Q: What surface does this nanobody cover on its target, a DUF6894 domain-containing protein from Methylobacteriaceae?

Target: MPHYFFDVHDGVQILDDVGQPFPDIATAKVEAMRIAAGFVCRPSHADEGGAVVIAIRDAPDSVLATVRLGFVVEC

Starting nanobody: QVQLQESGGGLVQAGGSLRLSCAASGNILLILSMGWYRQAPGKEREFVAGIYASGSTEYADSVKGRFTISRDNAKNTVYLQMNSLKPEDTAVYYCAVTAYVSTPDRRSHLYWGQGTQVTVSS

The two are predicted to dock like this:
């Protein structure tokens, strides 16, 4: 199966050097959505809005897609 | 630093069952994947099962239908339910965790457990 790499951008960049196997880009996009959701649900985001971008790569300089997830807390 | 605590190995008769556990702790931002590899004496370490952030699972062909991987996200713990065990399943089983960690290098990391012995007698 192809390997996909999920870089995180949530104010700073975290690079994925390990990668994960998925059958296609559509499956990798679902994984990226879950990763993004995991980041926005961290306690550091509980009191305010936030945004996370996940870049999906199949090679060091090849971004296939990005997933952007944002939220706001309205009081 | 990330620590992996494995448990649940042991000696079992062929056809029996065991459940392995692996708890991850430390400076983890988010777990990307958790899984199990195994290594029999004189052989290379081989993939057994993996579970991803989405809940998607993957199994080696040799264990499909007999082993089930699951996770408890609240405890950062992965489980391997091993049913219908065969002598060929005898190996040291290693937990593997890929995670984003709170470290200066800003990279994902792969961590390995110490291994737990599974012995299946005929």
């Amino acid at each position: 199966m192809p390997h996909y790499f999920f870089d995180v951008h949530d104010g700073v960049q975290i690079l994925d050097d390990v990668g994960q196997p998925f059958p296609d880009i559509a499956t990798a996009k679902v994984e990226a959505m879950r990763i993004a959701a995991g980041f926005v649900c961290r306690p550091s985001h509980a009191d305010e809005g936030g945004a996370v971008v996940i870049a999906i790569r199949d090679a060091p300089d090849s971004v296939l897609a990005t997933v952007r997830l944002g939220f706001v807390v309205e009081c | 630093q990330v620590q992996l605590q494995e448990s649940g190995g042991g000696l079992v008769q062929a056809g029996g069952s065991l459940r392995l556990s692996c708890a991850a702790s430390g400076n983890i931002l988010l777990i990307l994947s958790m899984g199990w590899y195994r290594q029999a004496p004189g052989k290379e370490r081989e993939f057994v099962a993996g579970i991803y952030a989405s809940g998607s699972t993957e199994y080696a062909d040799s264990v499909k239908g007999r082993f089930t991987i699951s996770r408890d996200n609240a405890k950062n713990t992965v489980y391997l339910q091993m049913n219908s065990l065969k002598p060929e399943d005898t190996a040291v089983y290693y937990c593997a965790v890929t995670a984003y960690v709170s470290t200066p290098d800003r990279r994902s990391h792969l961590y390995w457990g110490q291994g737990t012995q599974v012995t299946v007698s005929s």

A: It covers a strand and loop from Val12 to Phe22, and a helix face from Glu31 to Phe39. Numbering is sequential along each chain, with no antibody scheme. All structures and outcomes here are computed predictions, not laboratory measurements.

Q: What does A53Q do in the binder's CDR2?

A: Ala53 makes a backbone hydrogen bond to target Glu31. With glutamine, predicted affinity decreases. The variant cannot be placed reliably, so contacts offer no explanation.

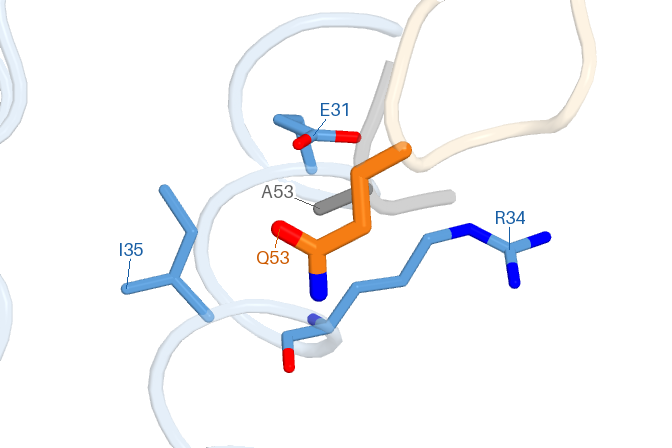
A53Q near target Glu31, Arg34 and Ile35, with the old side chain gray, the new one orange and target residues blue. Only one of the repeated predictions is pictured each time, with dashes for its possible hydrogen bonds; the description keeps to bonds found in a majority of the models.

Q: And Y52A, next door?

A: Binder Tyr52 rests against target Gln20, Pro21 and Phe22. Alanine is predicted to weaken binding. The pose is uncertain, but a methyl group probably covers too little of this loop.

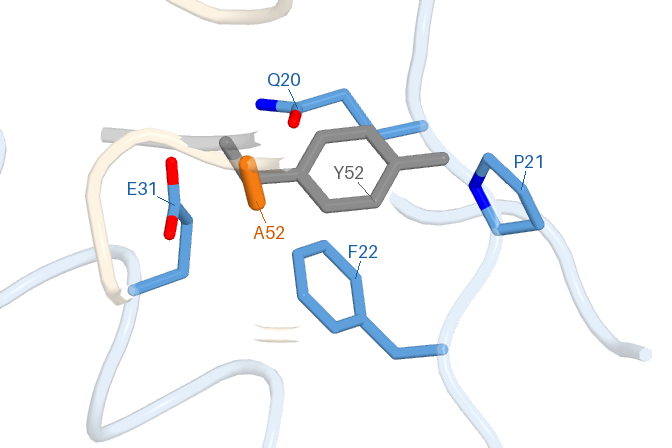
Y52A beside target Gln20, Pro21, Phe22 and Glu31.

Q: What if Y52L replaces that same ring?

A: The mutation is predicted to be tolerated, and the starting design remains the current lead. Leucine touches target Gln20, Phe22 and Glu31, though binder Ser54 loses its packing against Glu31. A sizeable nonpolar group seems an adequate substitute.

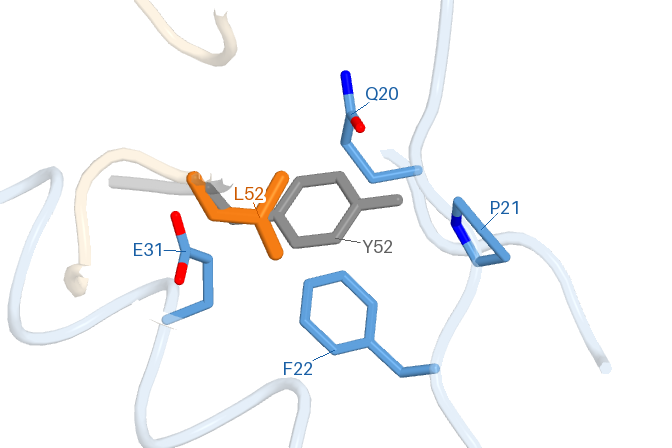
Y52L beside target Gln20, Pro21, Phe22 and Glu31.

Q: How does S54K/R106Y fare?

A: Binder Ser54 hydrogen-bonds to target Glu31 through both backbone and side chain. Arg106, in CDR3, lies against target Val12 and Ile14 and pairs backbones with Leu15. Together the mutations are predicted to be damaging. No dependable pose emerges, and this variant alone cannot assign blame.

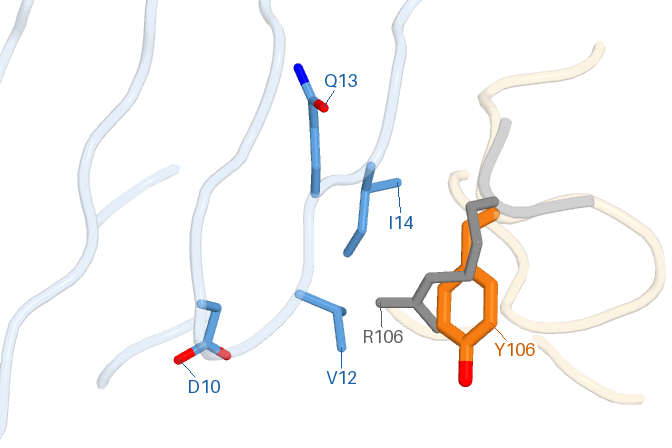
R106Y near target Val12, Gln13 and Ile14.

Q: What about S33T/S54N?

A: Ser33, in CDR1, hydrogen-bonds to target Gln20, while binder Ser54 holds target Glu31. Predicted affinity decreases sharply, and the placement is unresolved. Either serine may occupy a site too tight for a larger polar group.

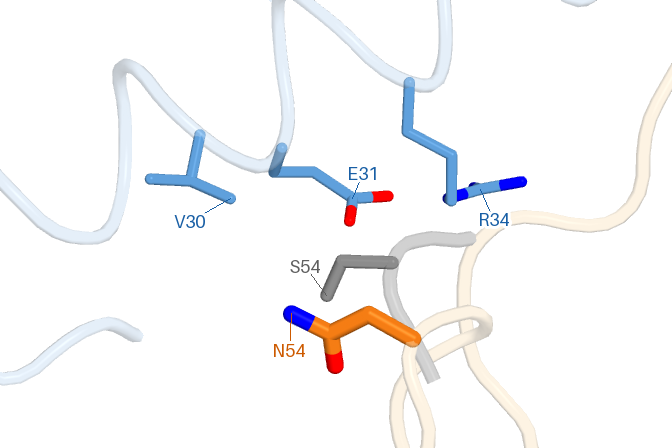
S54N near target Val30, Glu31 and Arg34.

Q: And R106Y alone, replacing the arginine over target Val12 and Ile14?

A: It is predicted to strengthen binding, and this variant becomes the current lead. Tyrosine keeps both contacts and the backbone bond to target Leu15. Its ring plausibly suits these nonpolar neighbours better than a charged chain does. This also points to S54K as the liability in the earlier pair.

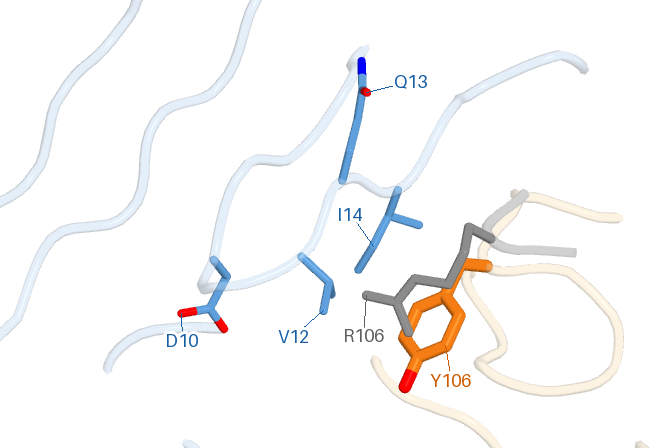
R106Y with target Asp10, Val12, Gln13 and Ile14.

Q: What happens with A53N, where the binder's backbone meets target Glu31?

A: Predicted affinity decreases. Asparagine only grazes target Glu31, Arg34 and Ile35, while binder Tyr52 loses target Phe22 and binder Ser54 loses a hydrogen bond to Glu31. The amide appears to unsettle its neighbours while offering little in return.

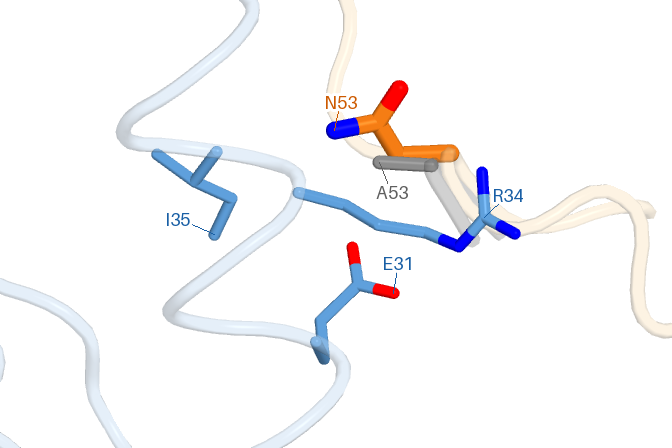
A53N facing target Glu31, Arg34 and Ile35.

Q: How about S108R in CDR3?

A: Binder Ser108 pairs backbones with target Leu15, and hydrogen-bonds to Asp16 and the backbone of Asp17 and Val18. Arginine is predicted to be severely damaging. There is no trustworthy pose, but a long side chain probably cannot fit this close polar network.

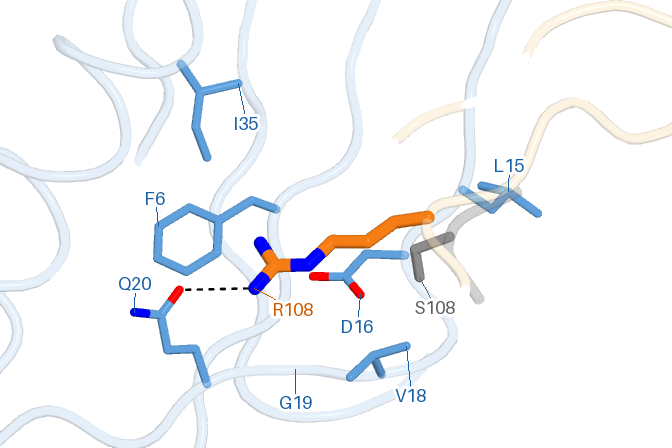
S108R among target Leu15, Asp16, Val18 and Gln20.

Q: What does T98I change?

A: Binder Thr98 touches target Val18. Isoleucine is predicted to be advantageous and joins R106Y in the current lead. It meets the same valine, and binder Leu29 gains a backbone hydrogen bond to target Arg42. The benefit could reflect a better nonpolar match or that distant adjustment.

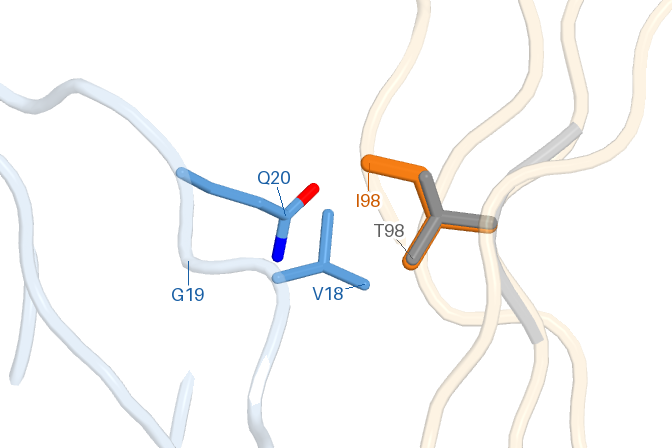
T98I beside target Val18, Gly19 and Gln20.

Q: And L30F/A53W?

A: Binder Leu30 sits against Ile35, Gly38 and Phe39 of the target helix, while binder Ala53 has just its backbone bond to Glu31. Predicted affinity increases, and both mutations enter the current lead.

Phe30 keeps the leucine's contacts. Trp53 retains the Glu31 bond, adds one to the backbone of target Arg34, and lies across Arg34, Ile35 and Gly38. Binder Leu32 gains contact with target Ile35, and binder Tyr52 with Glu31 and the Pro21 backbone. In exchange, binder Leu29 loses target Phe39 and Arg42, and binder Tyr100 loses Ile35. Broader aromatic coverage of the helix may explain the gain, but neither mutation can be credited separately.

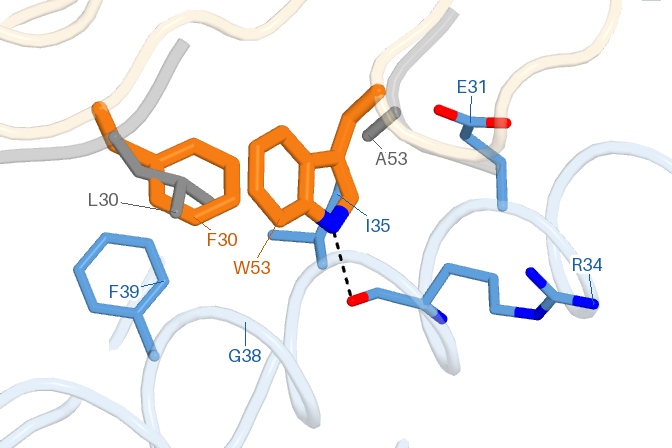
L30F/A53W along target Glu31, Arg34, Ile35, Gly38 and Phe39.

Q: What comes of F30G/S33G?

A: Binder Phe30 covers the target helix, and binder Ser33 bonds to target Gln20. Removing both side chains is predicted to weaken binding greatly, leaving no clear pose. Lost packing, a lost hydrogen bond or a floppier CDR1 could each contribute.

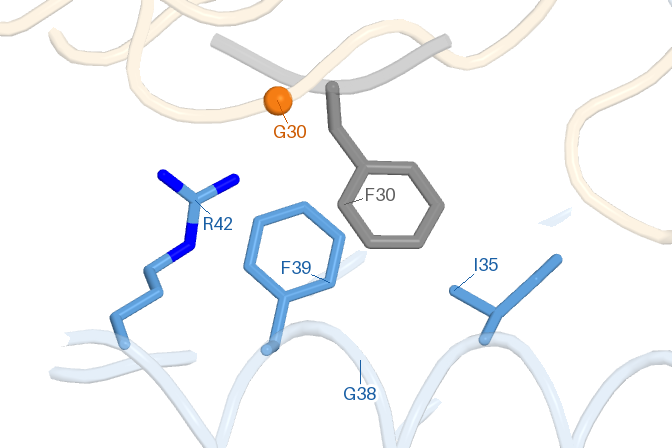
F30G near target Ile35, Gly38, Phe39 and Arg42.

Q: How does Y100W compare with the current lead?

A: Binder Tyr100 nestles among target Val8, Ile14 and Phe39 and hydrogen-bonds to the Phe6 backbone. Tryptophan brings a large decrease in predicted affinity. Its placement is unclear, but the site probably needs tyrosine's particular shape and hydroxyl.

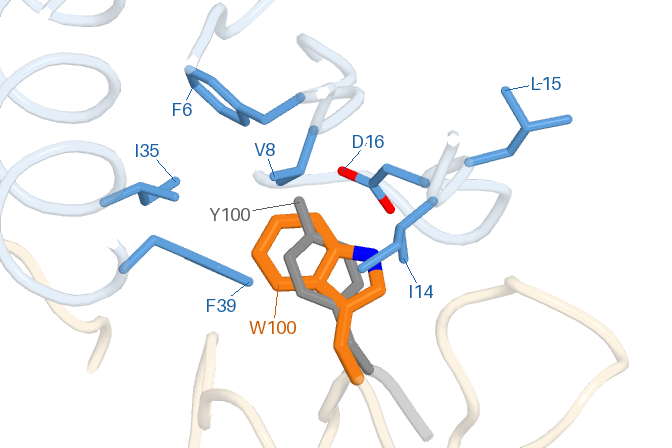
Y100W among target Phe6, Val8, Ile14 and Phe39.

Q: And Y100K, at the same site?

A: This too is predicted to be highly damaging, with no reliable arrangement. Lysine would presumably put a charge among nonpolar residues, and like tryptophan it lacks the hydroxyl-tipped ring.

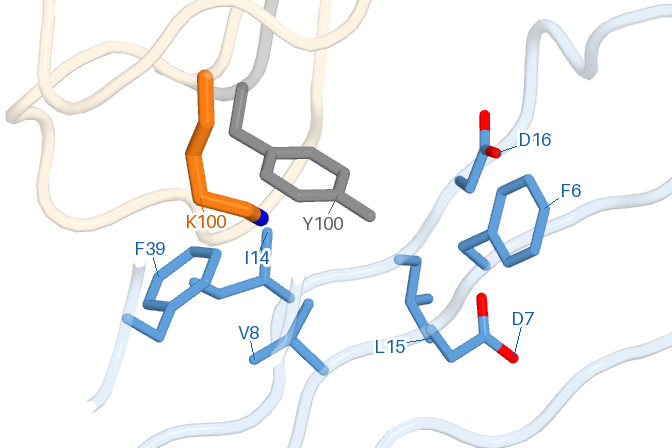
Y100K, overlaid on the earlier design's pose, near target Phe6, Val8, Ile14 and Phe39.

Q: What about the reversion I98T, opposite target Val18?

A: Predicted affinity is essentially unchanged, so the current lead keeps Ile98. Threonine still touches the valine. Isoleucine's earlier advantage may depend on context, perhaps on the bond from binder Leu29 that has since disappeared.

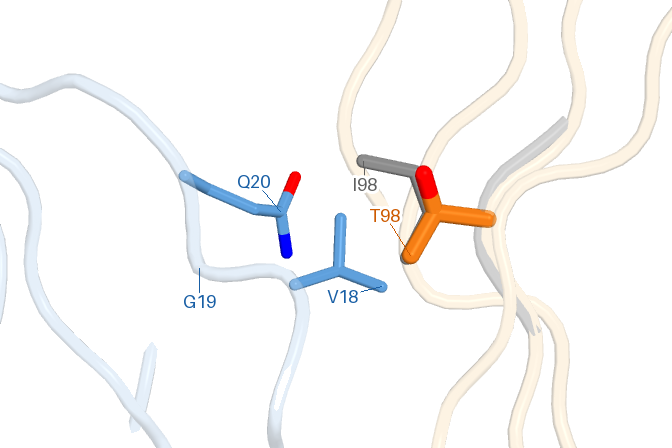
I98T beside target Val18, Gly19 and Gln20.

Q: What does S33D/S54T do?

A: Binder Ser33 bonds to target Gln20, and binder Ser54 bonds to Glu31 and now touches Arg34 on the target helix. The pair is predicted to weaken binding substantially, and the geometry is uncertain. Added charge or branching may disrupt these short hydrogen bonds, though the two effects cannot be separated.

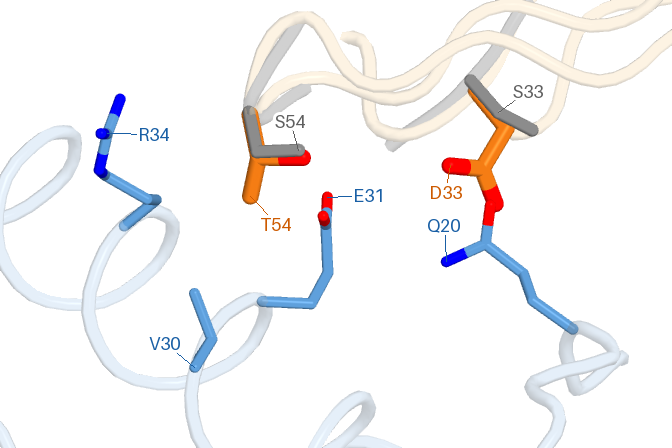
S33D/S54T, overlaid on the earlier design's pose, near target Gln20, Glu31 and Arg34.

Q: How about Y52N?

A: Binder Tyr52 now contacts target Gln20, Phe22 and Glu31 and hydrogen-bonds to the Pro21 backbone. Predicted affinity decreases. Asparagine touches and bonds to Glu31 but leaves the target loop, and binder Ser33 loses its bond to Gln20. As with alanine, too little nonpolar bulk is the likely cause.

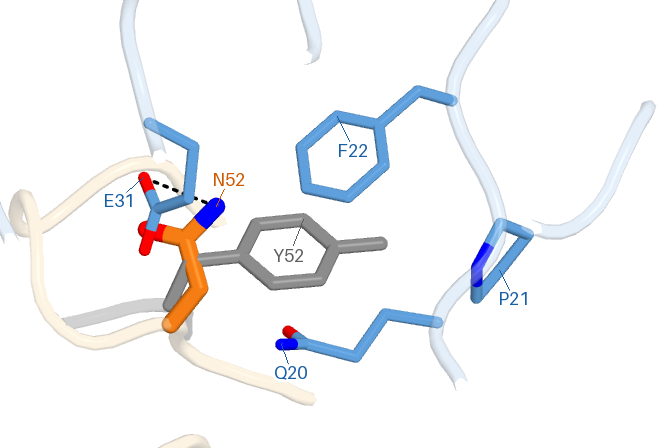
Y52N beside target Gln20, Pro21, Phe22 and Glu31.

Q: And R107L?

A: Binder Arg107 leans on target Leu15 and forms a salt bridge with Asp17. Leucine is predicted to be very damaging. Its contacts cannot be read with confidence, but losing the charge pair is a plausible reason.

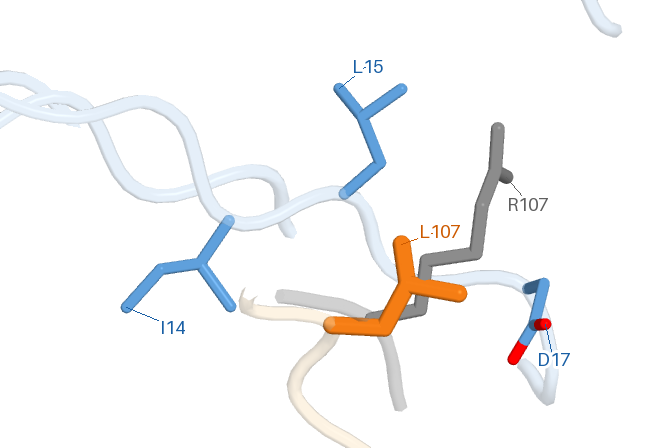
R107L near target Ile14, Leu15 and Asp17.

Q: Which design comes out best overall?

A: The one carrying L30F/A53W/T98I/R106Y. Its predicted binding is far stronger than the starting design's, and its interface is modelled with moderate confidence.

Final nanobody: QVQLQESGGGLVQAGGSLRLSCAASGNILFILSMGWYRQAPGKEREFVAGIYWSGSTEYADSVKGRFTISRDNAKNTVYLQMNSLKPEDTAVYYCAVIAYVSTPDYRSHLYWGQGTQVTVSS

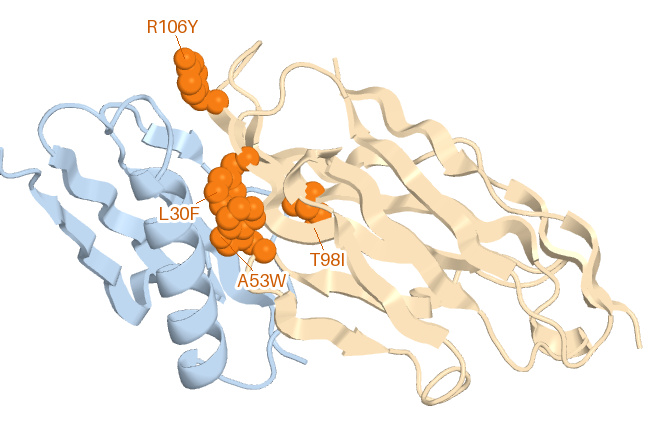
The final complex, with the target pale blue, the binder pale orange and the side chains changed from the start as orange spheres.

Q: So what does this target want from a binder?

A: Along the target's strand and loop, the predictions favor a CDR3 with tyrosine at 100, tyrosine over arginine at 106, arginine at 107 for target Asp17, and a small serine at 108. Binder position 98 accepts isoleucine or threonine. Over the helix they favor the binder's Phe30 and Trp53 as a pair, with tyrosine or possibly leucine at 52 and serines at 33 and 54, although those serines are only ever changed alongside another residue.

They disfavor amides at binder position 53, alanine or asparagine at 52, lysine at 54, paired glycines at 30 and 33, tryptophan or lysine at 100, leucine at 107 and arginine at 108.